The target was a DUF3006 domain-containing protein from Carnobacterium.

Target sequence: MKVVLEEIENSIARLIPDDGQSPMYVLENELPKELQVGDVLELTYQRIDGKLIKSIQRLENEKEGRLKKMKEKRKALLNRTKK

Starting antibody Fv, numbered sequentially along each chain: VH: QVQLVQSGAEVKKPGASVKVSCKASGYNIADYGMNWMRQAPGQGLEWMGWIDLGKDKTTYADKFQGRVTFTLDTSISTAYMELSRLRSDDTAVYYCARDYQRDFPLLPAYWGQGTLVTVSS VL: DVVMTQSPLSLPVTLGQPASISCRSSQSLLNSDLITLLHWYLQKPGQSPQLLIYLVSNRASGVPDRFSGSGSGTDFTLKISRVEAEDVGVYYCMQGLGYTATFGQGTKLEIK

Co-folded model of the target and the binder:
């Protein structure tokens, strides 16, 4: 599932799911290195040898793609408003 | 810096009520959960419950359900615990403690100095 | 209700020696985020309790690295690699699973 890193406080990271589920928490040491607030992550749960394992990966292109889409929507909205 | 300053010691008779205040500074009390604990003389810590205004949620430990009420007054940054129908075995030091993490319940980390409540006839 | 059981309840230790405190829960403390909700507190004589270790093994701010926590599921351990005089007090484990919390009975650490 895709989540956005919203905040790190006291080595606990708060992740906001795209699908409107409640915030999720992981330890800072479970995160990929060199993250910033607003980075997009892929959070998956995998069952390996009967144990449920959490996997967290940075989606670097996803953040850039979201910023591009937001700028395009804002530009389209501004072109439709009268001055 | 986070600081919790509690009201002073109280002496009560059985059957009375007590209201302990916990004044917060260094943060917005609506952003974090507040725990209440007590400790009878020579005894261990006992969790009484928790309130989080942002989640609009309050939980009381079963032992205190029906006798304890937690409230917050955000205008003066103060949390309150009121315990009614006091008995002699309610004699204890009462603590407030803020959660360590926003939106992460039940991790008391910043503690008030404690309030001694003595219940005697 | 989750019952938290500590052992030993009294722990006399020689200065400079290691100490180990056990905490057992009546059920797993793992939540739906796969985080284990087990914390350790120290109450020094005449003071309010202070957070030492949160989420099994993370030291709170200002806690010396001679303190360490470990465990999983229902069995947890707090270790002090070299006991110092300032470590005297009562140690509590606490579970915070869901919206109810429970403390262990406490372990009184004394210098002998």
């Amino acid at each position: 599932m895709k989540v956005v890193l919203e905040e790190i406080e006291n080595s606990i990271a708060r992740l906001i799911p795209d699908d409107g589920q409640s915030p999720m928490y992981v330890l800072e040491n479970e995160l990929p290195k060199e993250l910033q607030v607003g980075d997009v992550l892929e959070l998956t749960y995998q069952r390996i040898d009967g144990k449920l394992i959490k996997s967290i990966q940075r989606l670097e292109n996803e953040k850039e793609g979201r910023l591009k889409k937001m700028k395009e929507k804002r530009k389209a909205l501004l072109n439709r408003t009268k001055k | 810096q986070v600081q919790l300053v509690q009201s002073g010691a109280e002496v009560k008779k059985p059957g009375a009520s007590v209201k302990v205040s916990c004044k917060a500074s260094g943060y917005n009390i609506a952003d974090y959960g507040m725990n209440w604990m007590r400790q009878a003389p020579g005894q261990g810590l006992e969790w009484m419950g928790w309130i989080d205004l942002g989640k609009d949620k309050t939980t009381y430990a079963d032992k205190f359900q029906g006798r304890v009420t937690f409230t917050l007054d955000t205008s003066i940054s103060t949390a309150y615990m009121e315990l009614s129908r006091l008995r002699s075995d309610d004699t204890a030091v009462y603590y407030c403690a803020r959660d360590y993490q926003r939106d992460f319940p039940l991790l008391p980390a910043y503690w008030g100095q404690g309030t001694l409540v003595t219940v005697s006839s | 209700d989750v019952v938290m059981t500590q052992s030993p309840l009294s722990l006399p230790v020689t200065l400079g020696q290691p100490a180990s405190i056990s905490c057992r829960s009546s059920q797993s403390l793992l939540n739906s985020d796969l985080i284990t909700l087990l914390h350790w507190y120290l109450q020094k004589p005449g003071q309010s309790p202070q957070l030492l270790i949160y989420l099994v093994s993370n030291r709170a701010s200002g806690v010396p690295d001679r303190f360490s926590g470990s465990g999983s599921g229902t069995d947890f351990t707090l270790k002090i690699s070299r006991v110092e005089a300032e470590d005297v007090g009562v140690y509590y484990c606490m579970q915070g699973l869901g919206y109810t919390a429970t403390f262990g009975q406490g372990t009184k650490l004394e210098i002998k």

All interfaces were modelled and all binding effects were predicted from those models, so nothing here was measured.

The first variant carried light-chain D33N in CDR-L1 and was predicted to leave binding essentially unchanged. The aspartate had hydrogen-bonded to the backbone of target Y25. Asparagine lost that bond but kept a backbone hydrogen bond to target K54, which suggested that the charge mattered little. The starting design remained the template.

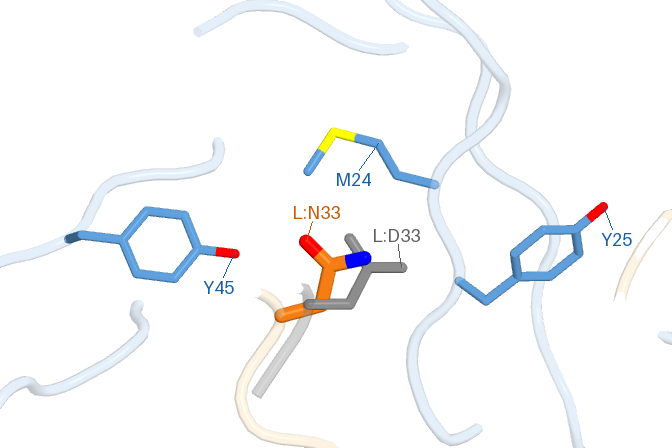
Light-chain D33N, with the old side chain in gray, the new one in orange, and target M24, Y25 and Y45 in blue. Dashes in these pictures mark polar contacts in a single prediction; the text counts only contacts that most of the models share.

Pairing heavy-chain D103N in CDR-H3 with light-chain D33E made little difference to predicted binding. Heavy-chain N103 traded a salt bridge with target R14 for a hydrogen bond and retained its backbone bond to target Y25. Light-chain E33 preserved the aspartate's bonds, while neighboring L34 reached target I53. Neither replacement was kept.

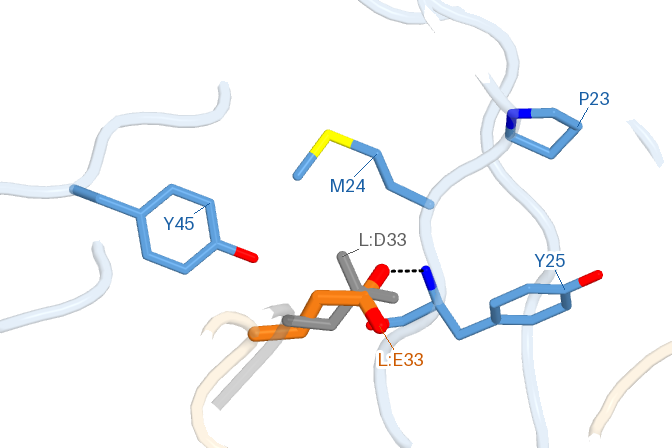
Light-chain D33E beside target P23, M24, Y25 and Y45.

With heavy-chain Y100G in CDR-H3, predicted binding held steady, and the template stayed. Removing the ring ended its packing against target N10, but the backbone hydrogen bond to that residue survived. New contacts elsewhere, including a salt bridge from heavy-chain R98 to target E9, may have compensated.

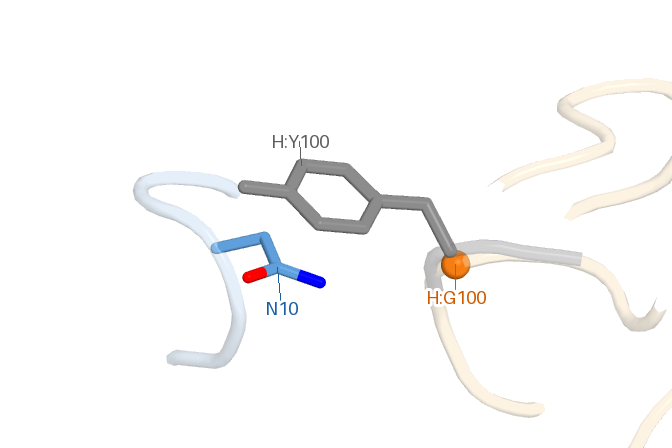
Heavy-chain Y100G next to target N10.

Heavy-chain Y100R and Q101K together were predicted to bind much like the template and were set aside. The arginine exchanged the tyrosine's contacts with target N10 for contacts with E9 and I12, including a salt bridge to E9. The lysine made a backbone hydrogen bond to target E9 but lost the glutamine's packing against E9 and I12. Better charge pairing apparently only balanced what was given up.

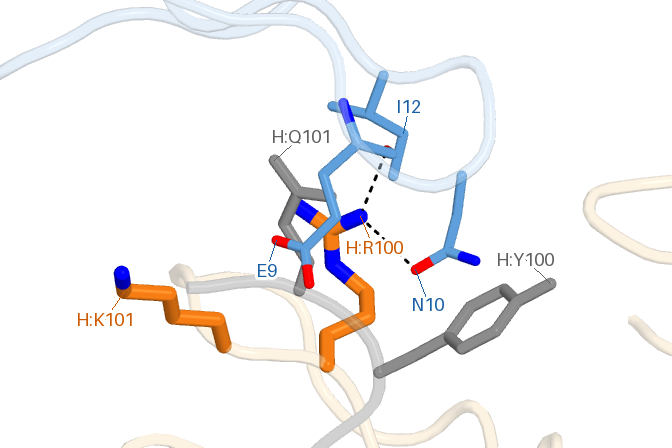
Heavy-chain Y100R and Q101K with target E9, N10 and I12.

Light-chain L55W in CDR-L2 was predicted to diminish binding. Leucine had rested against the hydrophobic target residues I12 and L27. The variant could not be placed reliably on the target, so its contacts were unknown, although the indole may have been too bulky for this patch. Leucine was retained.

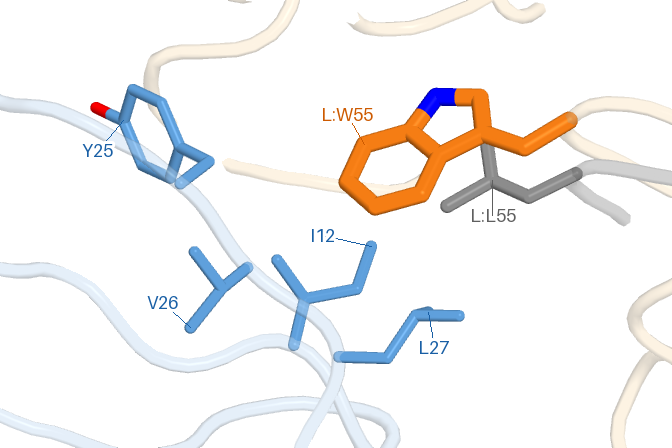
Light-chain L55W near target I12, Y25, V26 and L27.

Light-chain I35L in CDR-L1 was predicted to boost binding. Both isomers lay against target Y25, but with leucine present, light-chain D33 also packed against Y25 and light-chain N58 met target L27. Moving the branch point away from the backbone probably let the surrounding loops settle closer. This variant became the template.

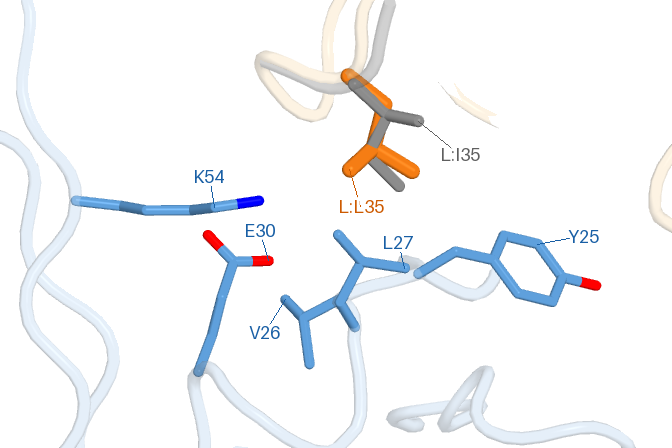
Light-chain I35L among target Y25, L27, E30 and K54.

Combining heavy-chain Y32K in CDR-H1 with light-chain Y54E in the framework diminished predicted binding. Heavy-chain Y32 had both touched and hydrogen-bonded to target E9, while light-chain Y54 had bonded to the backbone of target N10 and covered I12. Their charged successors hardly engaged these residues, and CDR-H3 lost backbone bonds to target Y25. Flexible charges seemed poor substitutes for rings, though neither replacement could be blamed alone. Both were dropped.

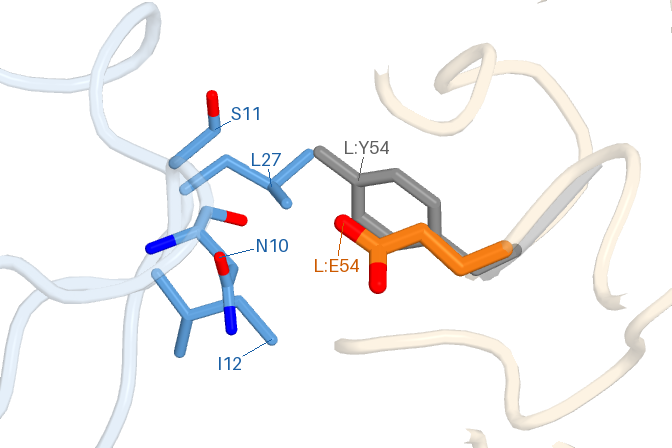
Light-chain Y54E with target N10, S11, I12 and L27.

Light-chain L34G in CDR-L1 had no clear effect on predicted binding and was not adopted. Leucine had nestled among target Y45, L52 and K54, which glycine scarcely reached. Light-chain D33 gained a backbone hydrogen bond to target Y45 while losing its packing against Y25. The leucine's contacts thus appeared dispensable.

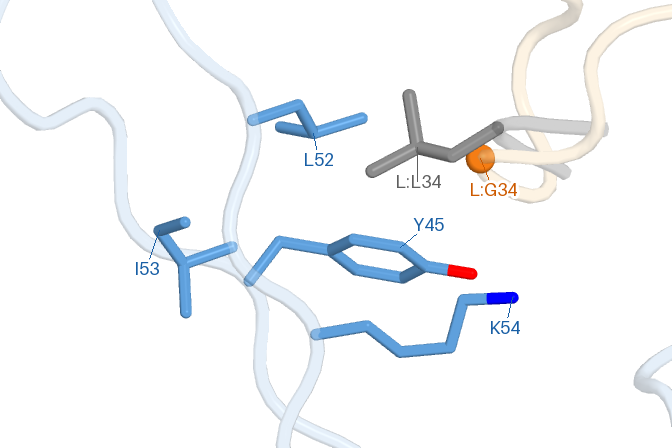
Light-chain L34G facing target Y45, L52, I53 and K54.

The variant with heavy-chain Q101L and R102Q was predicted to diminish binding, so the template stood. In the template, the arginine formed salt bridges with target E6 and E7 and backbone bonds to E9 and Y25, despite lying near the positive R14. Of these, glutamine kept only the Y25 bond. The leucine added packing against target E9, but heavy-chain Y32 lost its hold there. The missing salt bridges were a plausible cause, although the two replacements were not separated.

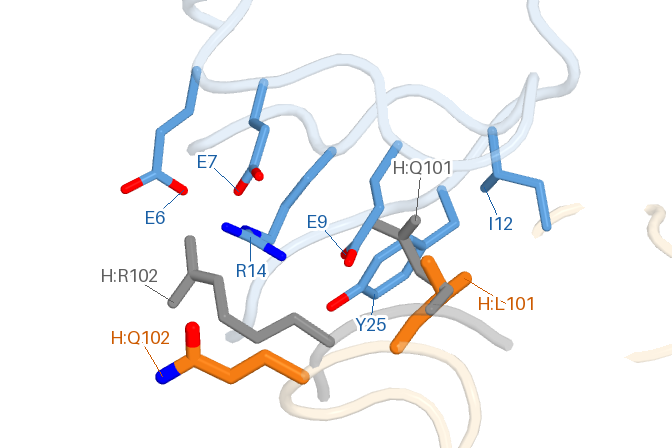
Heavy-chain Q101L and R102Q amid target E6, E7, E9, I12, R14 and Y25.

Heavy-chain Y110F in CDR-H3 left predicted binding about the same. Without the hydroxyl, the hydrogen bond to target N10 disappeared and the ring had no consistent partner. That bond probably contributed little, and the template kept its tyrosine.

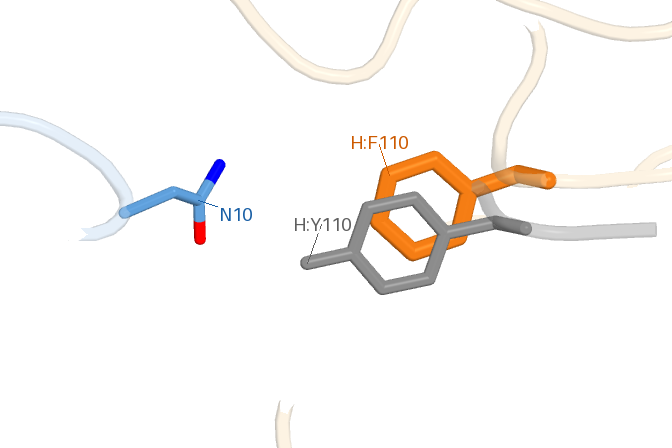
Heavy-chain Y110F near target N10.

For heavy-chain Y100Q, no appreciable change in binding was predicted. Glutamine reproduced the tyrosine's backbone bond and packing at target N10. Heavy-chain Q101 gained hydrogen bonds to target N10 and the E9 backbone, while light-chain N58 lost touch with target L27. These shifts seemed to cancel, and the replacement was not carried forward.

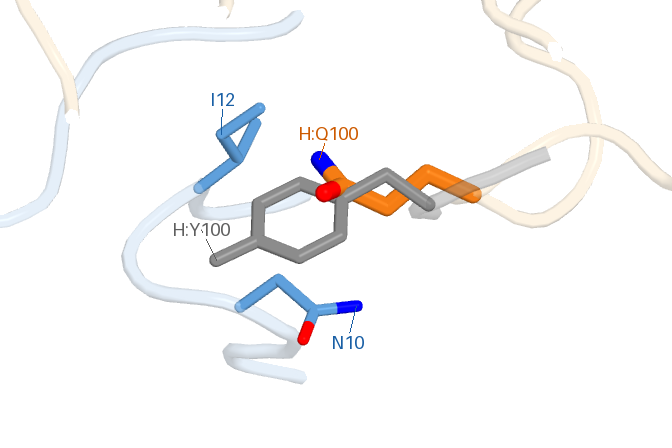
Heavy-chain Y100Q beside target N10 and I12.

Light-chain L34I was predicted to be neutral for binding. Isoleucine met target Y45, L52 and K54 just as leucine had, as suited a side chain of similar size and hydrophobicity. The template was unchanged.

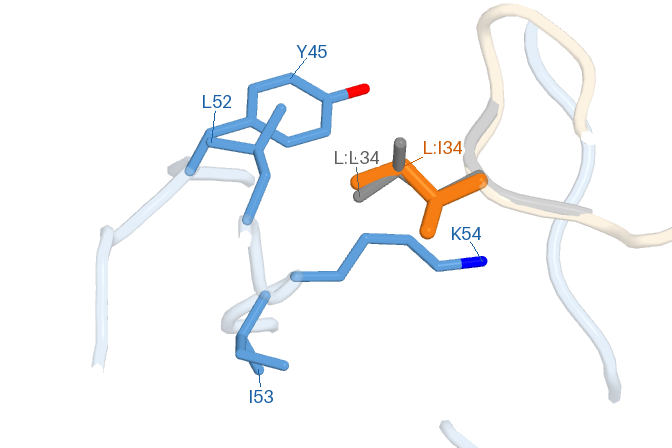
Light-chain L34I with target Y45, L52, I53 and K54.

Heavy-chain Q101V was predicted to boost binding greatly. In the template, glutamine lay against target I12 and Y25, whereas valine sat against E9 and I12. Heavy-chain R102 gained a backbone hydrogen bond to target R14, and heavy-chain D103 lost its salt bridge to the same residue. A compact, beta-branched side chain favors an extended backbone, so valine may have aligned CDR-H3 with the target's strands while giving I12 a nonpolar partner. This variant, which retained light-chain I35L, became the template.

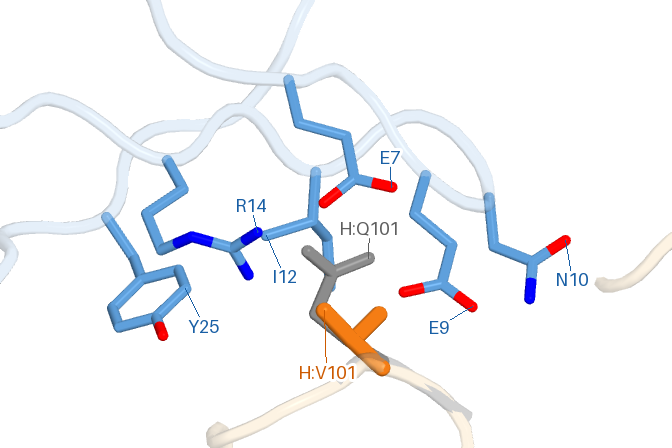
Heavy-chain Q101V among target E7, E9, N10, I12, R14 and Y25.

Heavy-chain Y100Q together with light-chain L34V diminished predicted binding, and neither was kept. Both positions held their contacts, and the valine added a backbone bond to target K54. Elsewhere, heavy-chain Y110 lost its bond to target N10 and light-chain N58 parted from target L27. Each of those losses had been tolerated on the previous template, so the contacts did not readily explain the result.

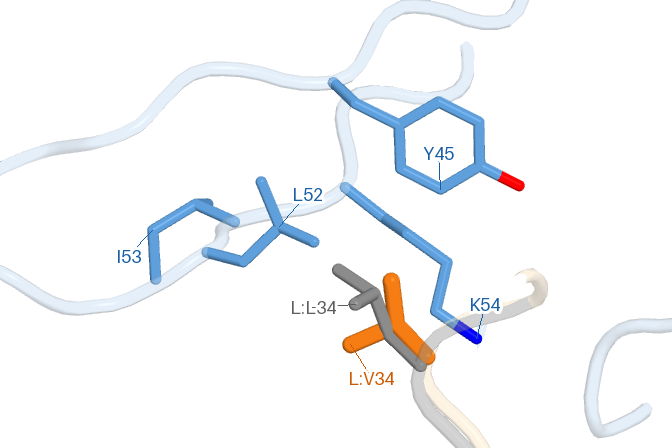
Light-chain L34V facing target Y45, L52, I53 and K54.

Heavy-chain Y100F combined with heavy-chain D103G was predicted to boost binding. Phenylalanine kept the tyrosine's contacts with target N10 and extended onto I12. Glycine preserved the backbone bond to target Y25, all that the aspartate had still contributed, and heavy-chain R102 now leaned against target R14. Added nonpolar contact or extra room in the loop could have helped, but their shares were not isolated. Both replacements entered the template.

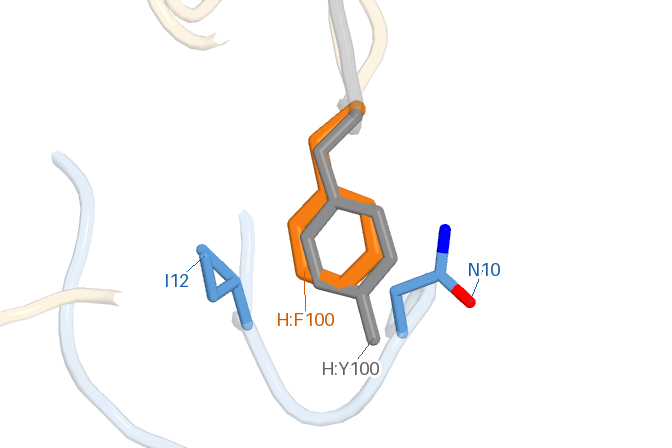
Heavy-chain Y100F next to target N10 and I12.

Light-chain Y54F left predicted binding level with the template and was not adopted. The hydrogen bond to the backbone of target N10 vanished, while the ring stayed against target I12. The hydroxyl therefore seemed unnecessary.

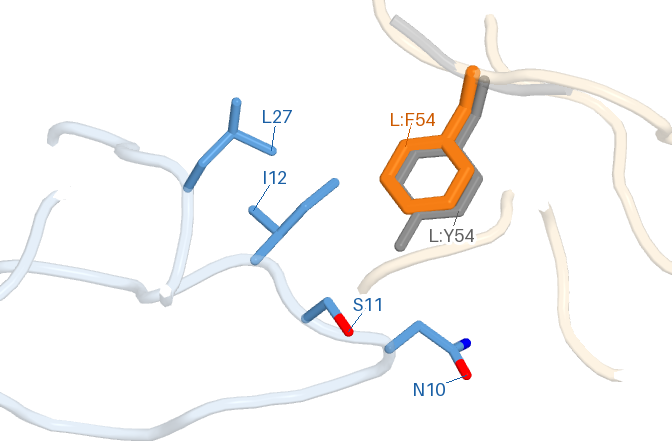
Light-chain Y54F beside target N10, S11, I12 and L27.

The best design overall carried light-chain I35L with heavy-chain Y100F, Q101V and D103G. It was predicted to bind far better than the starting design, and its interface was modelled with confidence.

Final design: VH: QVQLVQSGAEVKKPGASVKVSCKASGYNIADYGMNWMRQAPGQGLEWMGWIDLGKDKTTYADKFQGRVTFTLDTSISTAYMELSRLRSDDTAVYYCARDFVRGFPLLPAYWGQGTLVTVSS VL: DVVMTQSPLSLPVTLGQPASISCRSSQSLLNSDLLTLLHWYLQKPGQSPQLLIYLVSNRASGVPDRFSGSGSGTDFTLKISRVEAEDVGVYYCMQGLGYTATFGQGTKLEIK

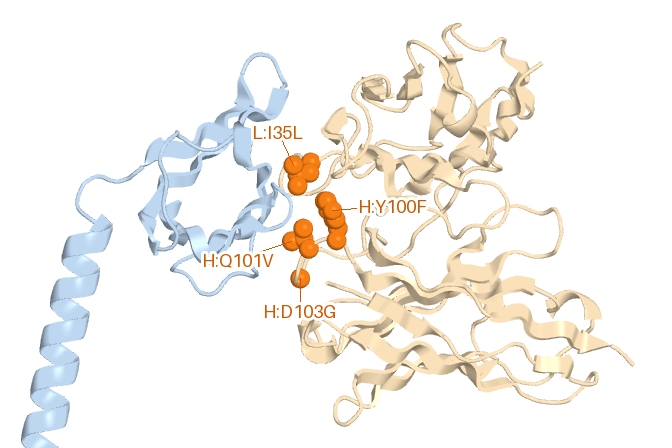
The whole final complex, with the target in pale blue, the binder in pale orange, and side chains that differ from the start as orange spheres.

Taken together, the predictions favored a CDR-H3 that made backbone hydrogen bonds to target E9, N10, R14 and Y25 while presenting nonpolar side chains to I12. Valine at heavy-chain 101 was the clearest preference. Heavy-chain 100 accepted varied residues and did best as phenylalanine paired with glycine at 103, where a negative charge appeared unnecessary. Arginine at heavy-chain 102 complemented the acidic target E6 and E7, and heavy-chain Y32 and R98 engaged target E9.

On the light chain, the predictions favored leucines at 35 and 55 over the hydrophobic patch of target I12, Y25 and L27, with an aromatic ring at 54. The charge at light-chain 33, the side chain at light-chain 34, and the hydroxyls of light-chain Y54 and heavy-chain Y110 were each expendable. The changes to avoid were tryptophan at light-chain 55, charged residues in place of both heavy-chain Y32 and light-chain Y54, heavy-chain Q101L with R102Q, and heavy-chain Y100Q with light-chain L34V. Overall, the predictions favored well-fitted nonpolar side chains and backbone pairing over added bulk or added charge.